Side-chain swaps in a minibinder against 2'-deoxynucleoside 5'-phosphate N-hydrolase 1

The target is 2'-deoxynucleoside 5'-phosphate N-hydrolase 1, a nucleotide-cleaving enzyme, here from Caniformia. The site consists mainly of two helical stretches, together with nearby loop residues and a strand residue.

Target sequence: MAAAAAGARESGEPGQPGQPGRRALYFCGSVRGGREDRALYGRIVSRLRRFGAVLTEHVAAAELGARVVVAEVTQPSLGVGYELGRAVALNKRILCLFRPQSGRVLSAMIRGAADGSRFQVLDYEEGEVEAMLDRYFEGDLP

Starting sequence of the 90-residue minibinder: GIEELAALVKSGTPEEIEEGFVELFTAFEKGEADESAADPLGQAALAVFDRYKAAGDEEKARAFEAMLEEAHKLMPMVIELILAVVRRRR

The two are predicted to dock like this:
Amino acid sequence: MAAAAAGARESGEPGQPGQPGRRALYFCGSVRGGREDRALYGRIVSRLRRFGAVLTEHVAAAELGARVVVAEVTQPSLGVGYELGRAVALNKRILCLFRPQSGRVLSAMIRGAADGSRFQVLDYEEGEVEAMLDRYFEGDLP
Amino acid sequence: GIEELAALVKSGTPEEIEEGFVELFTAFEKGEADESAADPLGQAALAVFDRYKAAGDEEKARAFEAMLEEAHKLMPMVIELILAVVRRRR
Repeated sequence: MAAAAAGARESGEPGQPGQPGRRALYFCGSVRGGREDRALYGRIVSRLRRFGAVLTEHVAAAELGARVVVAEVTQPSLGVGYELGRAVALNKRILCLFRPQSGRVLSAMIRGAADGSRFQVLDYEEGEVEAMLDRYFEGDLP
Repeated sequence: GIEELAALVKSGTPEEIEEGFVELFTAFEKGEADESAADPLGQAALAVFDRYKAAGDEEKARAFEAMLEEAHKLMPMVIELILAVVRRRR
């Protein structure tokens, strides 16, 4: 498929692949969480779909050119850490979501990687995750 | 182990921390430590690299980064984020 000059087109007409506002987001989270974590991941993915197609396979988002990598990092995970490392190496915009009321401790590697700009770690409470995502994608975050 | 490496990060020399990193990484590669070793390995690696840089020891900082590149070939899942952060801090 030839690259399209998508900046000149604003139509959402059927059959037009590669529209700029439909660029993928990548979401990853630990599979070792419990039922409540999986339900929460579902809520996060559902809300993220307002901002683009959401990919959830562990390696695909970095390879498919996702515009933002979103990671739920409350439960430590080698797979999530790997995806974050690939995202950093590819200079992706990264949002990590940490839920401090889980009683878990945020990885020191992830806290050390955060820069408050392209690599952000934001704390959230379960009931407020959608509002926080709305704020993240609405504003010009640093 | 993990607790020993964490103690070295707090009070050890960068050379001692590096030795502890290699020991824990080797145990992890052999399947003798579980994935809970990943964060302690990351903390140790950043401490070694940052402290060699702060001391102006560019040769040891470069050598340590090269060792991380070799470790990455063996265990990319553990080293990918570590190496990405170290390269950004280079």

All structures and outcomes here are computed rather than measured, and real binding may differ. Each design is compared with the parent sequence, meaning the best so far, and every swap is in the binder.

1. What do E80Q, A84L and R88W do together in helix 5? They bring a large predicted loss. In the parent sequence, E80 lies against target Y82, G85 and R86, binder A84 meets target G85 and V88, and binder R88 hydrogen-bonds to the backbone of target A113. The variant cannot be placed reliably, and no single swap can be blamed.

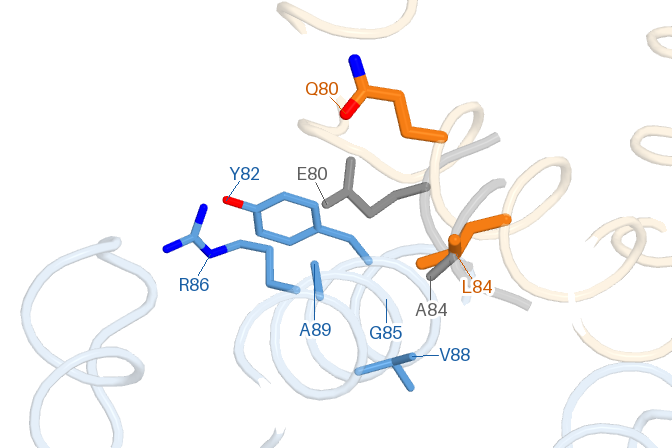
A84L and E80Q near target Y82, G85, R86 and V88, with old side chains gray, new ones orange and target residues blue. In every panel, a dashed line is a polar contact in that particular model; a bond that most other predictions lack is treated as absent in the text.

2. How does M77R in helix 5 fare? Computed binding goes down sharply. Binder M77 rests against target L78 and Y82, whereas arginine leaves the binding mode uncertain. A charge probably suits this largely nonpolar patch poorly.

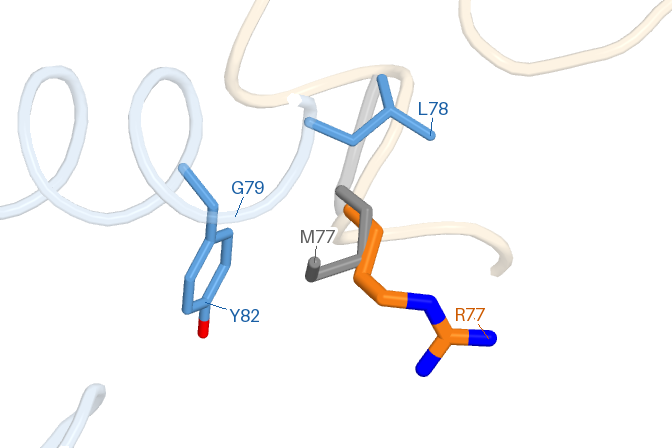
M77R overlaid on the parent's pose, near target L78, G79 and Y82.

3. What follows from E35L in helix 3? The design is far inferior by the score. Binder E35 forms a salt bridge with target R32 and touches target L78. Leucine cannot pair with that charge, which may be why no dependable complex emerges.

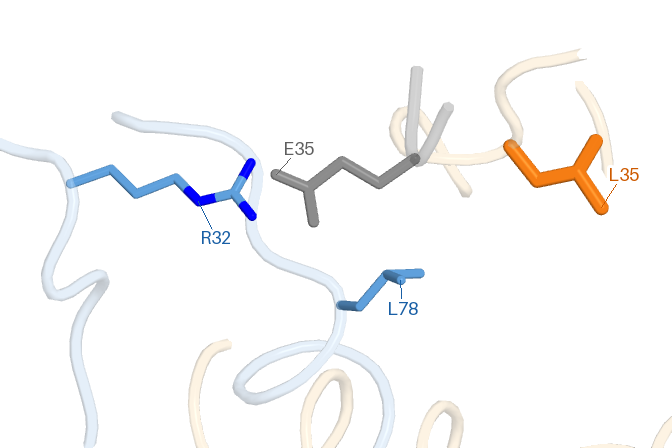
E35L overlaid on the parent's pose, beside target R32 and L78.

4. What happens with E29L in helix 2, Q43K in helix 3 and V86I in helix 5? The predicted effect is strongly negative. Of the original residues, only Q43 has a steady partner, target A108. That makes Q43K a suspect, but it is not tested alone, and the variant's placement is unresolved.

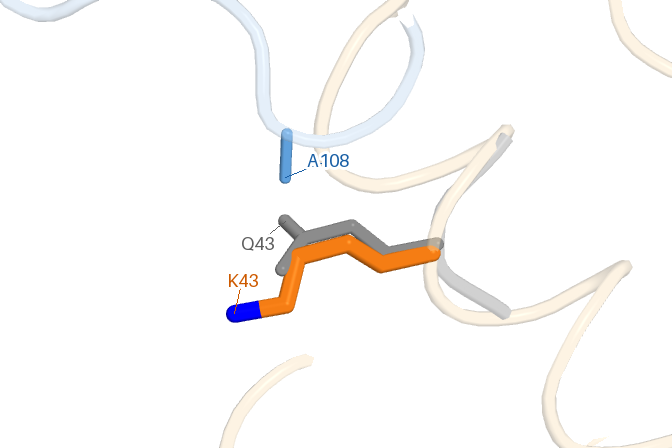
Q43K beside target A108.

5. What does G42V do in helix 3? Computed binding falls steeply. Binder G42 just grazes target M109, and the valine variant finds no convincing fit. A branched side chain may crowd a spot where the chains approach closely.

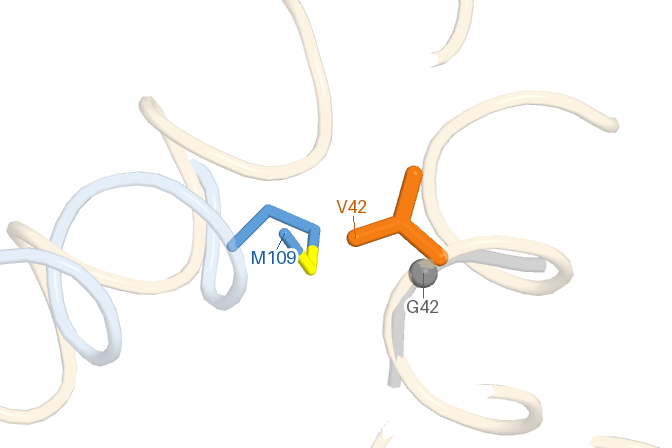
G42V overlaid on the parent's pose, next to target M109.

6. How does L81Y in helix 5 compare? It is a large predicted loss. Binder L81 sits against target L84, G85 and M109, while tyrosine yields no trustworthy arrangement. Its greater size or the burial of its hydroxyl could be responsible.

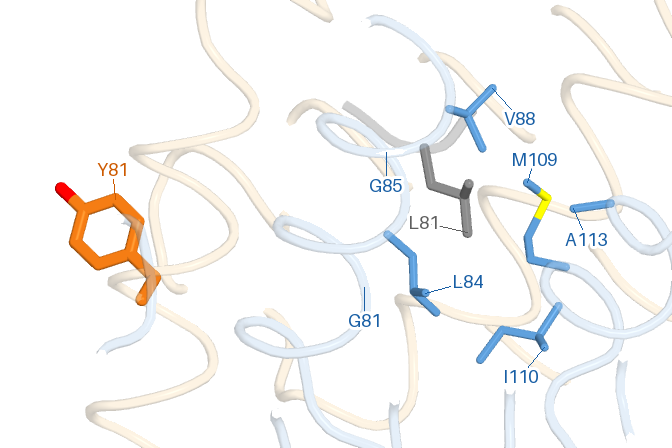
L81Y overlaid on the parent's pose, among target L84, G85, M109 and I110.

7. What comes of M77F in helix 5? The design is inferior by the score. Methionine reaches both L78 and Y82 on the target, but phenylalanine keeps only Y82. Together with M77R, this suggests that the position needs flexibility as well as nonpolar character.

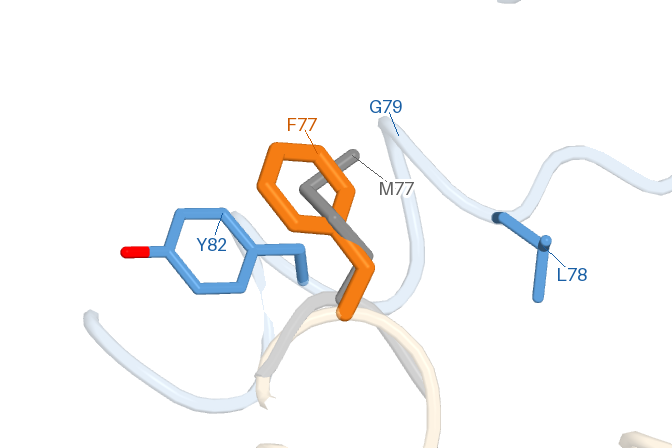
M77F near target L78, G79 and Y82.

8. What is the effect of E80F in helix 5? Computed binding goes far down. Binder E80 lies along target Y82, G85 and R86, and with phenylalanine the docking becomes uncertain. Glutamate may complement the positive charge of target R86, although no salt bridge is modelled.

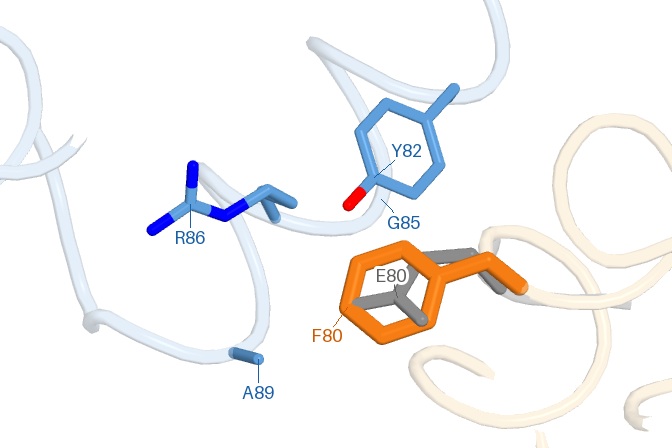
E80F near target Y82, G85, R86 and A89.

9. How does L81F in helix 5 fare? It is a predicted gain and is carried forward. Phenylalanine keeps leucine's contacts with target L84, G85 and M109 and also reaches target I110, A113 and F119. Elsewhere, binder M77 picks up target M1, and binder V85 loses target A113. The ring seems to fill a hydrophobic pocket more fully, which points to the hydroxyl as tyrosine's problem.

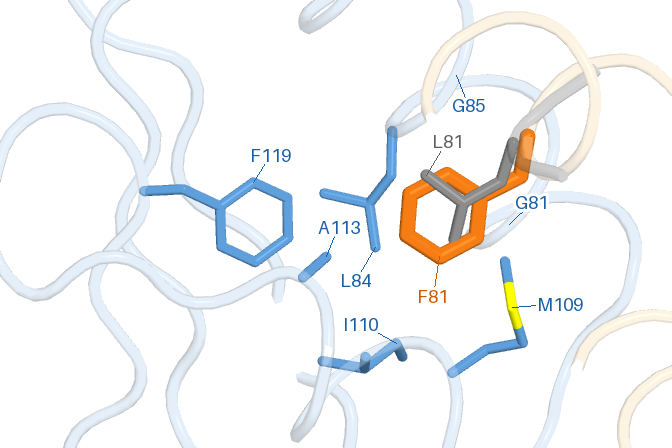
L81F among target L84, G85, M109, I110, A113 and F119.

10. What do E35N in helix 3 and M77R and E80H in helix 5 do together? Their predicted effect is heavily negative. In the parent sequence, these positions meet target R32 and L78, M1 and Y82, and Y82, G85 and R86, respectively. The new contacts cannot be assigned. M77R was damaging alone, but removing acids near target arginines may also contribute.

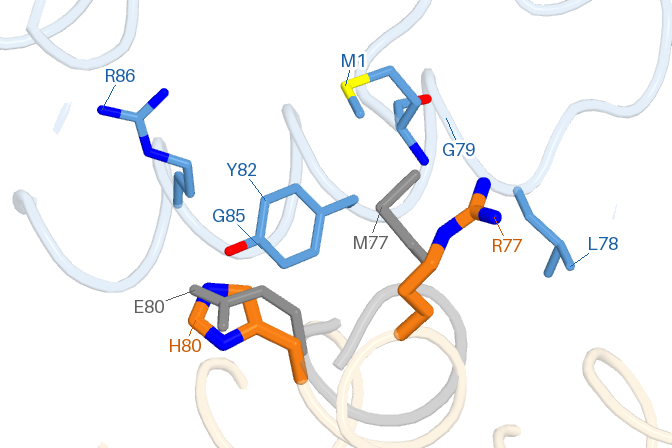
E80H and M77R near target M1, L78, Y82 and R86.

11. What follows from A38G in helix 3? Computed binding goes down. Both alanine and glycine only brush target L78, while binder M77 loses its contact with target M1. Glycine may destabilize the helix, since the local contacts explain little.

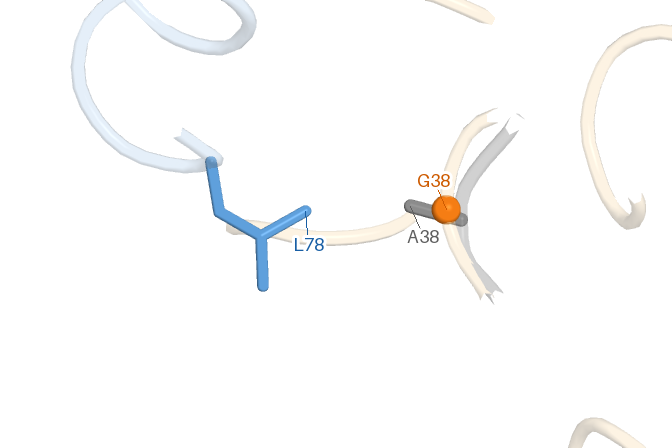
A38G beside target L78.

12. What does A71K do in helix 4? The design is superior by the score and becomes the parent sequence. Neither residue touches the target consistently. Binder F81 gains target G81, while binder M77 and V78 lose target M1 and L78, respectively. These mixed shifts do not explain the gain.

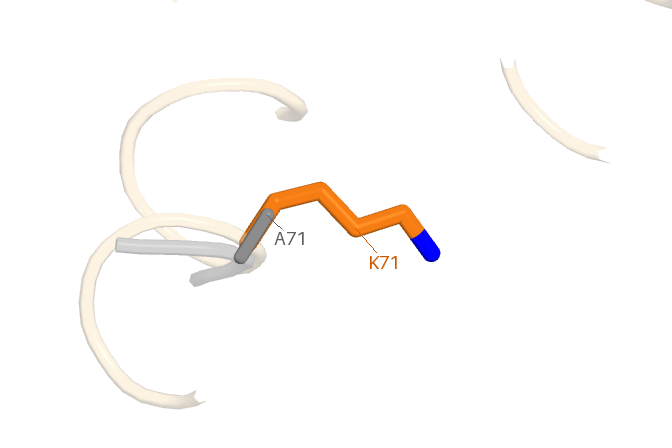
A71K, with no target residue close enough to be drawn.

13. What happens with E35Q in helix 3 plus E80R and F81W in helix 5? The result is a large predicted loss. In this parent sequence, E35 touches only target L78, binder E80 adjoins target R86, and binder F81 occupies the pocket. The variant has no reliable placement. Arginine might repel target R86 and tryptophan might overfill the pocket, but neither effect is isolated.

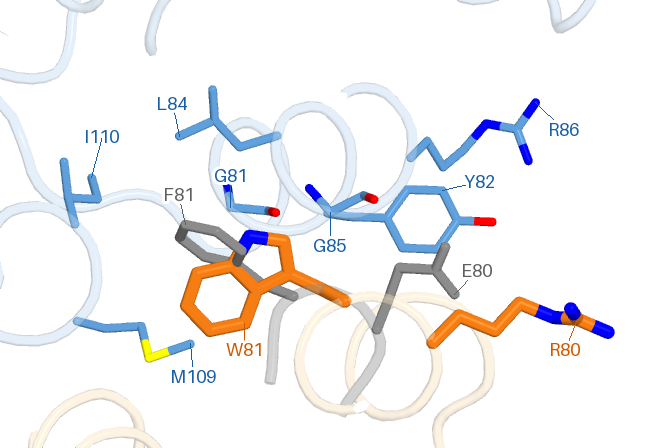
F81W and E80R overlaid on the parent's pose, near target Y82, L84, R86, M109 and I110.

14. How does L46I in helix 3 compare? Computed binding is about unchanged, and the parent sequence stays. Either isomer contacts target M109, so both shapes appear acceptable. Binder V78 regains target L78, while binder R89 loses its hydrogen bond to the backbone of target G112.

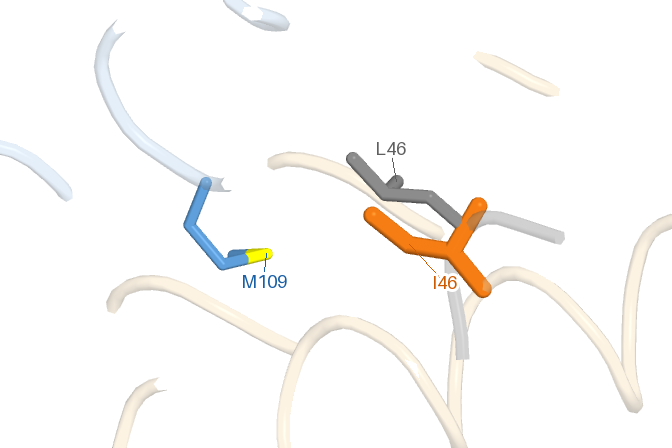
L46I beside target M109.

15. What comes of E29R in helix 2, A33V in a loop and R88K in helix 5? The predicted effect is positive, and all three swaps are kept. Binder positions 29 and 33 have no lasting target contact before or after. In the parent sequence, R88 leans on target V88 and hydrogen-bonds to its backbone; lysine keeps the packing but bonds to target N91 instead. Binder V78 also regains target L78. The new bond may help, though the credit belongs to the group.

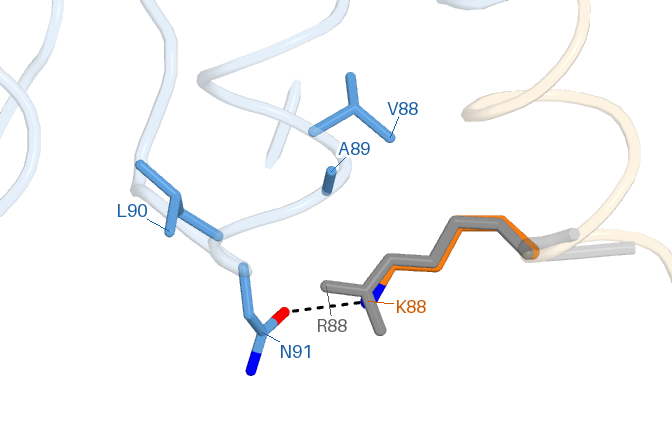
R88K near target V88, A89, L90 and N91.

16. What is the effect of A84V in helix 5? The design is far inferior by the score. Valine retains alanine's contacts with target G85 and V88 and adds target A89. However, binder F81 loses target G81, and binder K88 and R89 lose their hydrogen bonds to target N91 and G112. The extra bulk probably wedges the helices apart, so a contact gained locally costs others along the interface.

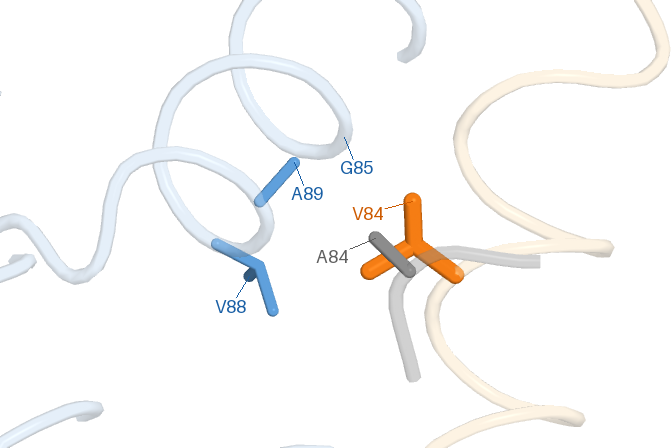
A84V against target G85, V88 and A89.

17. What do E35I in helix 3 and E80A and R89A in helix 5 do together? Computed binding drops greatly. The original residues supply, in order, contact with target L78, packing along target Y82, G85 and R86, and a hydrogen bond to the backbone of target G112. No well-defined complex is predicted after the swaps, and their separate costs are unknown.

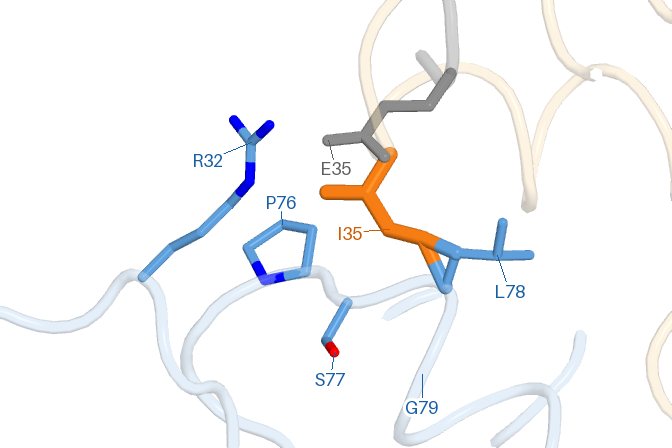
E35I near target R32, P76, S77 and L78.

18. How does I82A in helix 5 fare? The predicted effect is roughly neutral, and the swap is not kept. Isoleucine presses against target M109, whereas alanine hardly reaches it, and binder V78 loses target L78. These contacts appear dispensable, perhaps because other binder residues still surround target M109.

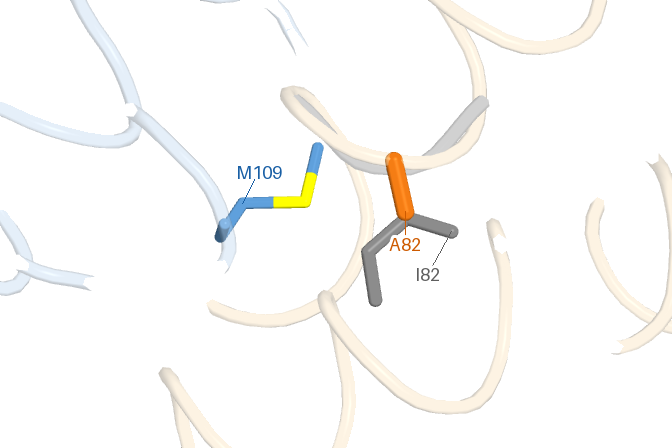
I82A beside target M109.

The best overall is design 15, which carries E29R, A33V, A71K, L81F and R88K. It is far superior to the start by the score, and its interface is predicted with confidence.

Final sequence: GIEELAALVKSGTPEEIEEGFVELFTAFRKGEVDESAADPLGQAALAVFDRYKAAGDEEKARAFEAMLEEKHKLMPMVIEFILAVVRKRR

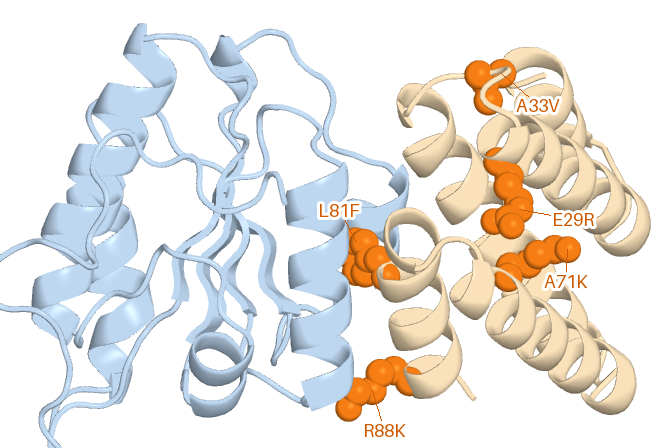
The whole final complex, with the target pale blue, the binder pale orange and side chains that differ from the start as orange spheres.

The predictions favor a hydrophobic center on binder helix 5. Phenylalanine is the best residue tried at position 81, where it reaches the pocket around target L84, M109, I110 and F119. Nearby, they favor flexible methionine at binder position 77, against target L78 and Y82, and small alanine at binder position 84, facing target G85 and V88.

Around this center, they favor glutamate at binder positions 35 and 80, since every design replacing either suffers a large predicted loss, although the salt bridge to target R32 is absent from the final model. Binder K88 and R89 hydrogen-bond to target N91 and the backbone of target G112. Binder D39 bonds to target S107 and the backbone of target A108 and M109, but is never varied. Binder positions 46 and 82 tolerate the nonpolar swaps tried.

The changes to avoid in the binder, on these predictions, are tyrosine at 81, arginine or phenylalanine at 77, hydrophobic replacements at 35 or 80, glycine at 38, and the added bulk of valine at 42 or 84.